Shaping a minibinder against a DUF7673 protein

The target is a DUF7673 domain-containing protein from Gammaproteobacteria, possibly just one domain of it: MTTQTPINDFIHQLTHHESLRVRRIQQGVPALQRLIAVAQGETHQAAHCRRFLLSLYNSFEWPFDMRRLRALDPDLQQAALAVIELDWAGHEIHTHLHGGDEIFQDFWERETPPLPETD

The starting design is a 67-residue minibinder: SEQARRDAERRVAFERVLKEIVDSEALRREQVAILEGANSSELDQAAVAVKAVAKQRGVKNPDLEKL

Computed backbone of the complex, before any changes:
């Protein structure tokens, strides 16, 4: 029987902490890509995904009603949870993507109400 | 002693590197406390683990050379 020592606890805690971060990125990036693919579409679920993603990008401008997640299919709900965990990994959400600035700018424009035209 | 001075310098370097690779302040404080009680051989073991994590995260810190 092996007795745990403080240095073994140190090594275990450190490697566990890093493994969790890596798993969150490994699971979260595909989940983010899934939500973005839906968000680029024209369905009601697409709009919910755009608002969810915008809230992670800029919560001051885009506060989010968490009840909107109830309207997502179960696989998208799971993707949203994985993306929340990804957001905790210390990088801005859009930086996990090639072309992320442009993608989120598109979502911003699509969710901004059009101004009335005036003559 | 020279070894005590060396070990003290290593612990300062550990604390600085841990600030970059351990996101939880509570966990980081616990880990620093463990290292304060560690002998040179245990610090060698810790250094291997810390360097591996720093490499995985892509952390560039000159104190990695001092561990």
């Amino acid at each position: 029987m092996t007795t745990q020592t403080p240095i073994n606890d140190f090594i275990h805690q450190l490697t566990h902490h890093e493994s969790l971060r890596v798993r969150r990125i490994q699971q979260g990036v595909p989940a983010l890509q899934r939500l973005i693919a839906v968000a680029q579409g024209e369905t009601h679920q697409a709009a919910h995904c755009r608002r969810f993603l915008l809230s992670l990008y800029n919560s001051f401008e885009w506060p989010f009603d968490m009840r909107r997640l109830r309207a997502l299919d179960p696989d998208l709900q799971q993707a949203a949870l994985a993306v929340i965990e990804l957001d905790w990994a210390g990088h801005e959400i859009h930086t996990h993507l090639h072309g992320g600035d442009e993608i989120f700018q598109d979502f911003w424009e699509r969710e901004t109400p059009p101004l009335p035209e005036t003559d | 002693s020279e070894q005590a001075r060396r070990d003290a310098e290593r612990r300062v370097a550990f604390e600085r590197v841990l600030k970059e690779i351990v996101d939880s302040e509570a966990l980081r404080r616990e880990q620093v406390a463990i290292l304060e009680g560690a002998n040179s051989s245990e610090l060698d073991q810790a250094a291997v683990a810390v360097k591996a994590v720093a490499k995985q995260r892509g952390v560039k810190n000159p104190d990695l050379e001092k561990l």

The site is a helical stretch of the target, where P6, I7, F10, I11 and L14 form a nonpolar patch alongside polar Q13, H17, E18 and R21. The binder meets it mainly with its second and third helices. All structures and binding effects here are computed predictions, not measurements.

Each variant is compared with the incumbent, the best design so far, and its mutations are carried forward only if it becomes the new incumbent. Mutated positions always belong to the binder.

1. D23->L/E30->R/I34->E/L35->F is predicted to be deleterious. The binder's D23 and E30 hydrogen-bond to target H17 and Q13, and neither replacement keeps a steady contact. E34 bonds to the backbone of target F10 but gives up the isoleucine's packing on I7 and F10. Although F35 extends to target I7, that apparently cannot repay the losses.

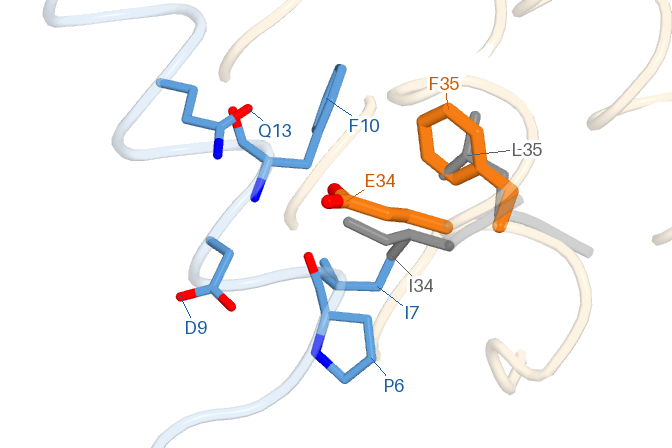
I34->E and L35->F near target P6, I7 and F10, with old side chains gray, new ones orange and target residues blue. Throughout, dashed lines are the polar contacts of just the one model drawn; the text goes by what most predictions agree on, which may be fewer bonds.

2. L35->M/A46->F/R57->E is predicted to bind far worse, and no reliable complex emerges to explain why. In the incumbent, binder L35 and A46 both lie against target F10, where a new phenylalanine might not fit. E57 would remove a like-charge pairing with target R21 but create another with E18.

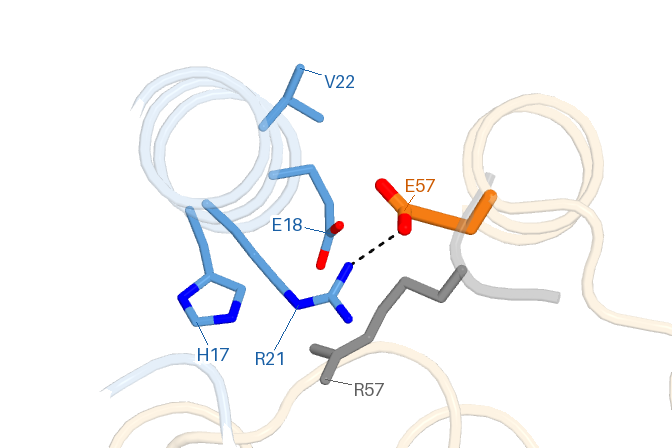
R57->E beside target H17, E18 and R21.

3. With E30->Q/Q45->H/A46->L, the modelled interaction gets weaker. L46 covers target I7, F10 and I11, where alanine meets only F10, and position 45 stays marginal. However, Q30 only grazes target Q13, and binder Q31 loses its hydrogen bond to the F10 backbone. The extra nonpolar contact may come at the expense of the second helix's fit.

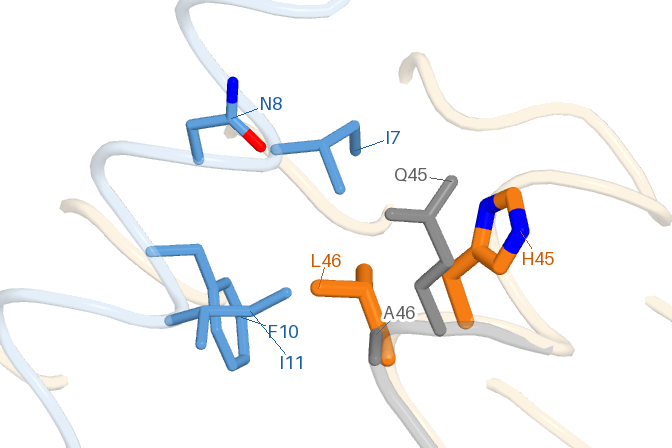
A46->L and Q45->H near target I7, F10 and I11.

4. D23->Q/A46->V/Q56->Y lowers predicted affinity. Q23 leaves target H17, and Y56 leaves E18. Valine at 46 spreads over the same target residues as leucine did, and again the hydrogen bonds from binder E30 and Q31 disappear, this time with E30 unmutated. Binder V50 also comes off target F10. The repetition suggests that bulk at 46 disturbs its neighbours.

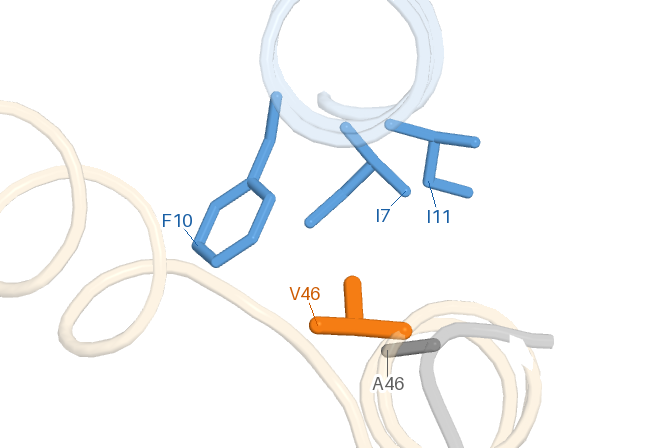
A46->V with target I7, F10 and I11.

5. S24->N/Q31->L/A49->V/V53->I is predicted to be beneficial and becomes the incumbent. L31 trades a hydrogen bond to the target backbone for packing on both F10 and L14. V49 adds target L14 to its I11 contact, I53 stays on L14 and E18, and N24 remains peripheral. Elsewhere, binder I34 shifts from target I7 to D9, and D23 loses its packing and backbone bond at H17. Fuller burial of target L14 is a plausible source of the gain.

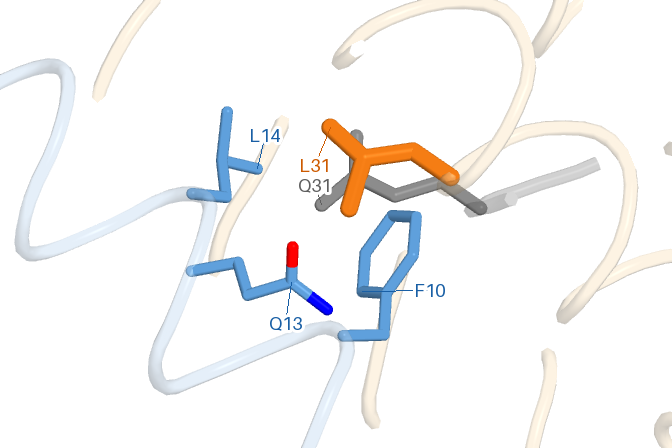
Q31->L next to target F10, Q13 and L14.

6. V22->E/L35->V/V49->P/I53->L is predicted to be severely damaging. E22 gains a hydrogen bond to target H17, while V35 and L53 keep their predecessors' partners. P49, though, hardly reaches target I11 and L14, and binder L31 loses L14 too. Proline lacks the backbone NH that a helix needs, so distortion of the third helix is a reasonable suspicion.

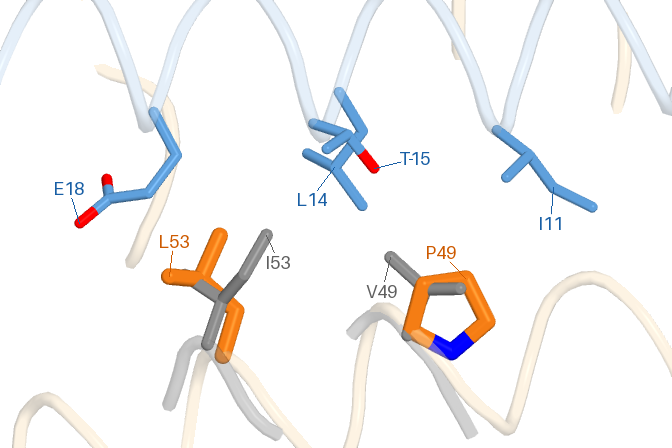
I53->L and V49->P near target I11, L14 and E18.

7. D23->S/N24->S/I53->V/R57->Q is predicted to be neutral, so the incumbent stays. S23 gives up the hydrogen bond that D23 still makes to target H17, S24 stays marginal, and V53 packs where isoleucine does. Q57 exchanges a salt bridge with target E18 for a hydrogen bond, while removing the positive charge beside R21. Those effects may roughly cancel.

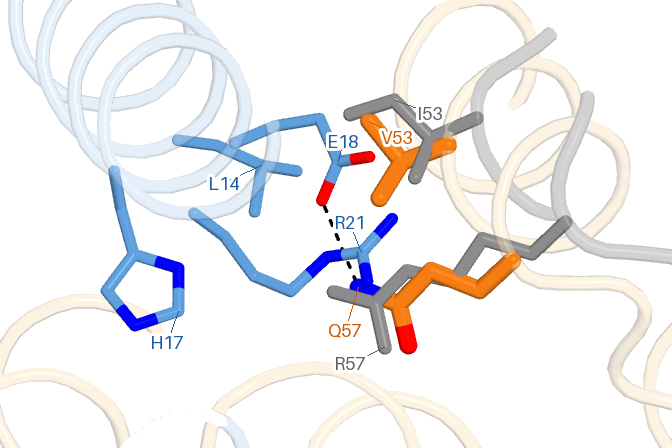
R57->Q and I53->V with target L14, E18 and R21.

8. Predicted affinity decreases sharply with L18->E/V22->M/E30->I/I34->Q. Q34 keeps the old packing and adds hydrogen bonds to target Q13 and the F10 backbone, and M22 stays on H17. But I30 cannot hydrogen-bond to Q13, and the binder's new E18 loses target L14 while setting a charge against F10. Stripping water from a carboxylate is costly, which may outweigh the added bonds.

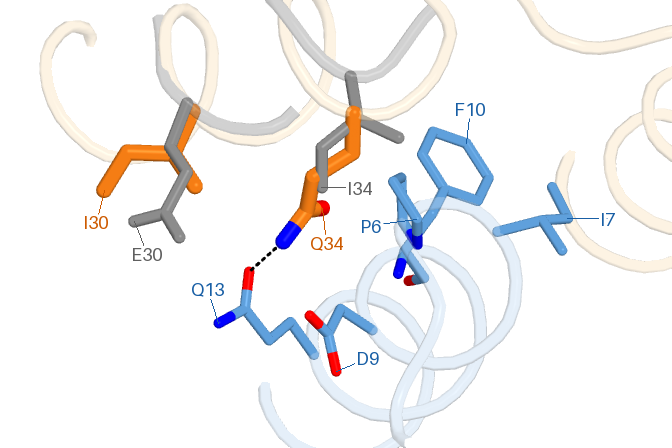
I34->Q and E30->I near target P6, D9, F10 and Q13.

9. D23->S/L27->V/G37->S is predicted to bind better, and takes over as incumbent. S23 drops the hydrogen bond to target H17 and just brushes it, along with W88, A89 and G90. V27 keeps H17 but releases Q13, and binder Q45 now packs on target I7. These contacts do not readily explain the gain. S37 has no steady target partner, though replacing a flexible glycine could firm up the second helix.

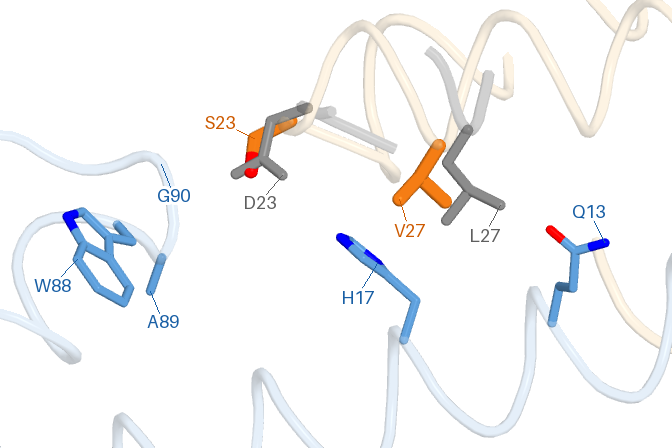
D23->S and L27->V among target Q13, H17, W88, A89 and G90.

10. E30->D/L31->E/I34->Q/L35->Q is predicted to be highly deleterious, with no dependable binding arrangement. The incumbent's L31, I34 and L35 all pack on target F10. Making them polar together probably dismantles the second helix's hydrophobic face, and the shorter D30 might also fall short of target Q13.

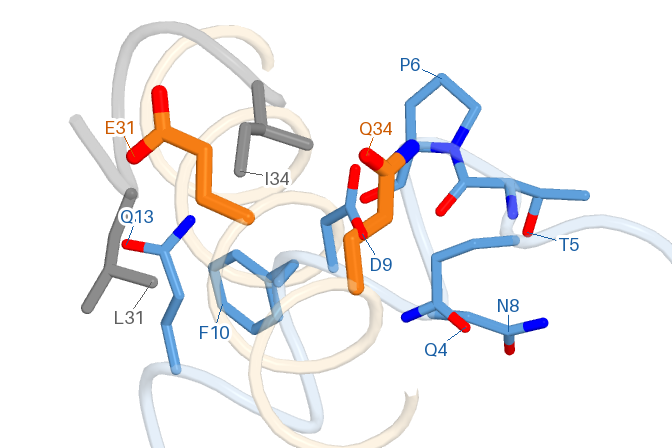
I34->Q and L31->E overlaid on the incumbent's pose, near target P6, D9, F10 and Q13.

11. V22->A/E30->K/E42->Y/V50->Q is predicted to bind much worse. Its placement on the target is uncertain, so only the old contacts offer clues: binder V22 on target H17, E30 on Q13, E42 on I7 and V50 on F10. A polar glutamine against the F10 ring is one possible problem among several.

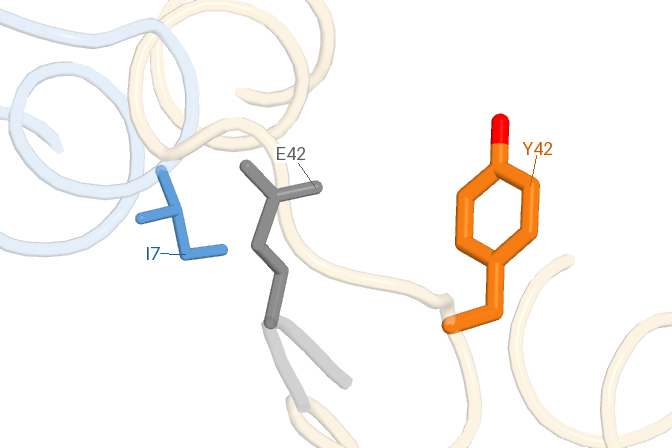
E42->Y overlaid on the incumbent's pose, beside target I7.

12. The modelled interaction weakens with V27->A/I34->M/A46->K/R57->H. A27 still meets target H17, M34 trades P6 for Q13, and H57 replaces the E18 salt bridge with hydrogen bonds to E18 and R21. K46 brings a long, charged side chain against nonpolar I7 and F10, a likely mismatch. Binder V22 and V49 also lose target H17 and L14, respectively.

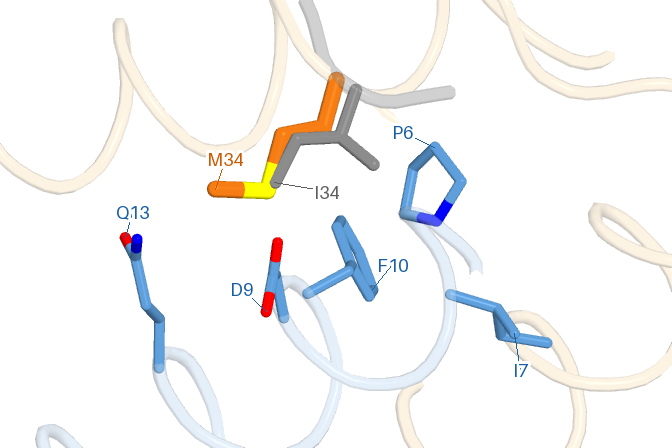
I34->M with target P6, D9, F10 and Q13.

13. V27->L/L31->Q/I53->V, which restores three starting residues, is predicted to bind worse. L27 regains target Q13 and V53 keeps its partners, but Q31 holds only F10 and lets go of L14. Binder I34 and Q45 also lose target D9 and I7. Since I53->V appeared in the neutral variant 7, suspicion falls more on positions 27 and 31, consistent with a benefit from covering L14.

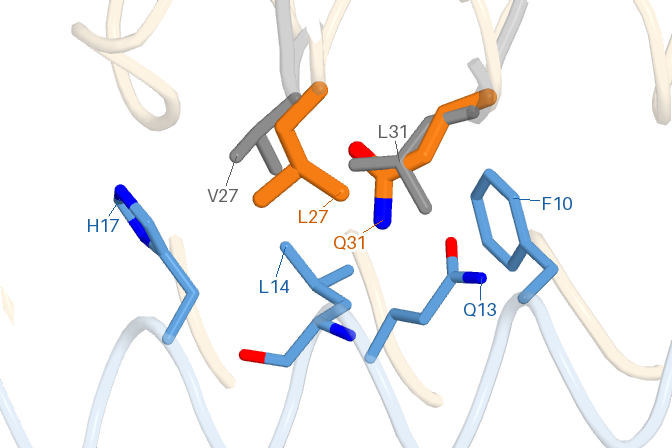
L31->Q and V27->L near target F10, Q13, L14 and H17.

14. V22->M/I34->P/E42->T brings a large drop in predicted affinity. The binder shifts on the target: M22 leaves H17 and only skims L14, while P34 and T42 have no lasting contacts. Proline at 34 removes the packing on target P6, D9 and F10, and may bend the helix that carries binder L31 and L35.

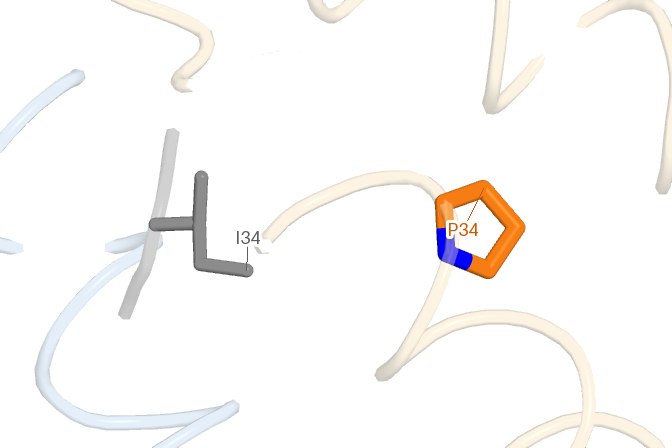
I34->P with the incumbent overlaid on the variant's pose, and no target residue near enough to draw.

15. I21->K/N24->T/L31->M/Q45->Y is predicted to be strongly damaging, and yields no trustworthy pose. Binder I21 and N24 are only on the fringe of target H17, whereas L31 packs on F10 and L14, and Q45 on I7. Those contacts leave the cause open, although lysine at 21 could upset the binder's own packing.

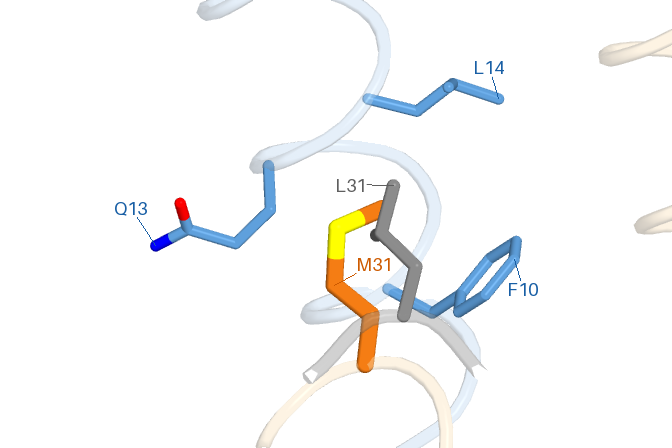
L31->M beside target F10, Q13 and L14.

16. With V27->N/E42->V/Q45->Y, the modelled interaction gets much weaker. Locally the changes look harmless: N27 adds a hydrogen bond to target H17, V42 stays on I7, and Y45 reaches M1 as well as I7. Elsewhere, however, binder L18, V22 and V49 lose target F10, H17 and L14, respectively. Gains at the edges seem to be paid for in central packing.

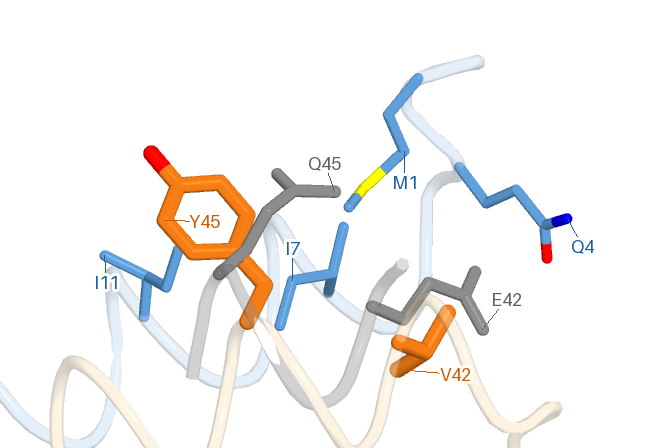
Q45->Y and E42->V near target M1, I7 and I11.

17. N24->E/I34->L/R57->N is predicted to be deleterious. E24 hydrogen-bonds to target H17, L34 keeps the isoleucine's partners, and N57 bonds to E18 and R21 in place of the salt bridge. Binder L18 picks up target L14, but V27, Q45 and V49 lose H17, I7 and L14, respectively. Again, new hydrogen bonds do not appear to make up for lost packing.

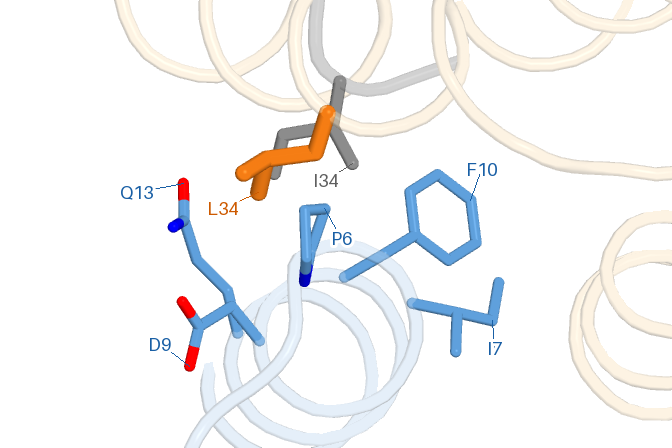
I34->L with target P6, D9 and F10.

18. Predicted affinity decreases with L31->F/V49->A/I53->M. The large F31 ring spans target F10, Q13, L14 and H17, and M53 keeps L14 and E18. Yet A49 no longer reaches L14, and binder L18 and I34 lose target F10 and D9. The ring may crowd its neighbours, or the smaller alanine may leave a gap; this variant cannot separate the two.

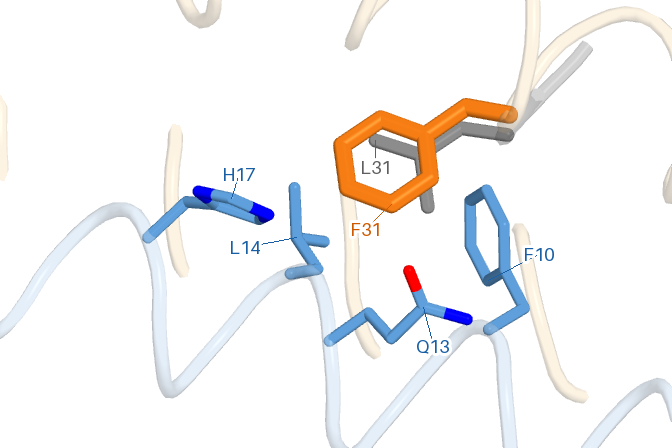
L31->F against target F10, Q13, L14 and H17.

The best design overall is variant 9, which carries D23->S/S24->N/L27->V/Q31->L/G37->S/A49->V/V53->I. It is predicted to bind far better than the starting design, with a confidently modelled interface.

Its sequence is: SEQARRDAERRVAFERVLKEIVSNEAVRRELVAILESANSSELDQAAVVVKAIAKQRGVKNPDLEKL

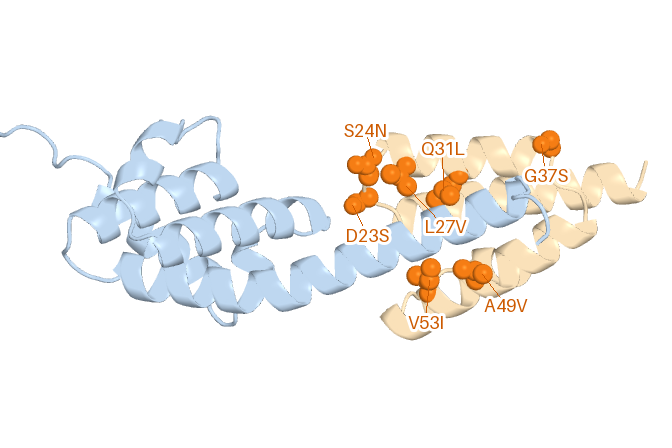
The final complex, with the target pale blue, the binder pale orange and side chains that differ from the start shown as orange spheres.

What does this target want from a binder? Because mutations always came in groups, single-position preferences are inferences. Above all, the predictions favor a snug nonpolar surround for target F10, supplied by binder L18, L31, I34, L35, V50 and a small alanine at 46. They also favor covering target L14 with medium-sized aliphatic side chains: leucine at 31, valine at 49, which also meets I11, and isoleucine or perhaps valine at 53.

At the rim, the favored design holds target H17 with valines at 22 and 27, hydrogen-bonds to Q13 through E30, and rests E42 and Q45 on I7. Binder R57 forms a salt bridge with target E18, though glutamine there seems tolerable. The predictions argue against prolines in the contact helices, bulk at 46, tyrosine at 45, charges facing F10, and extra hydrogen bonds that come at the cost of nonpolar packing.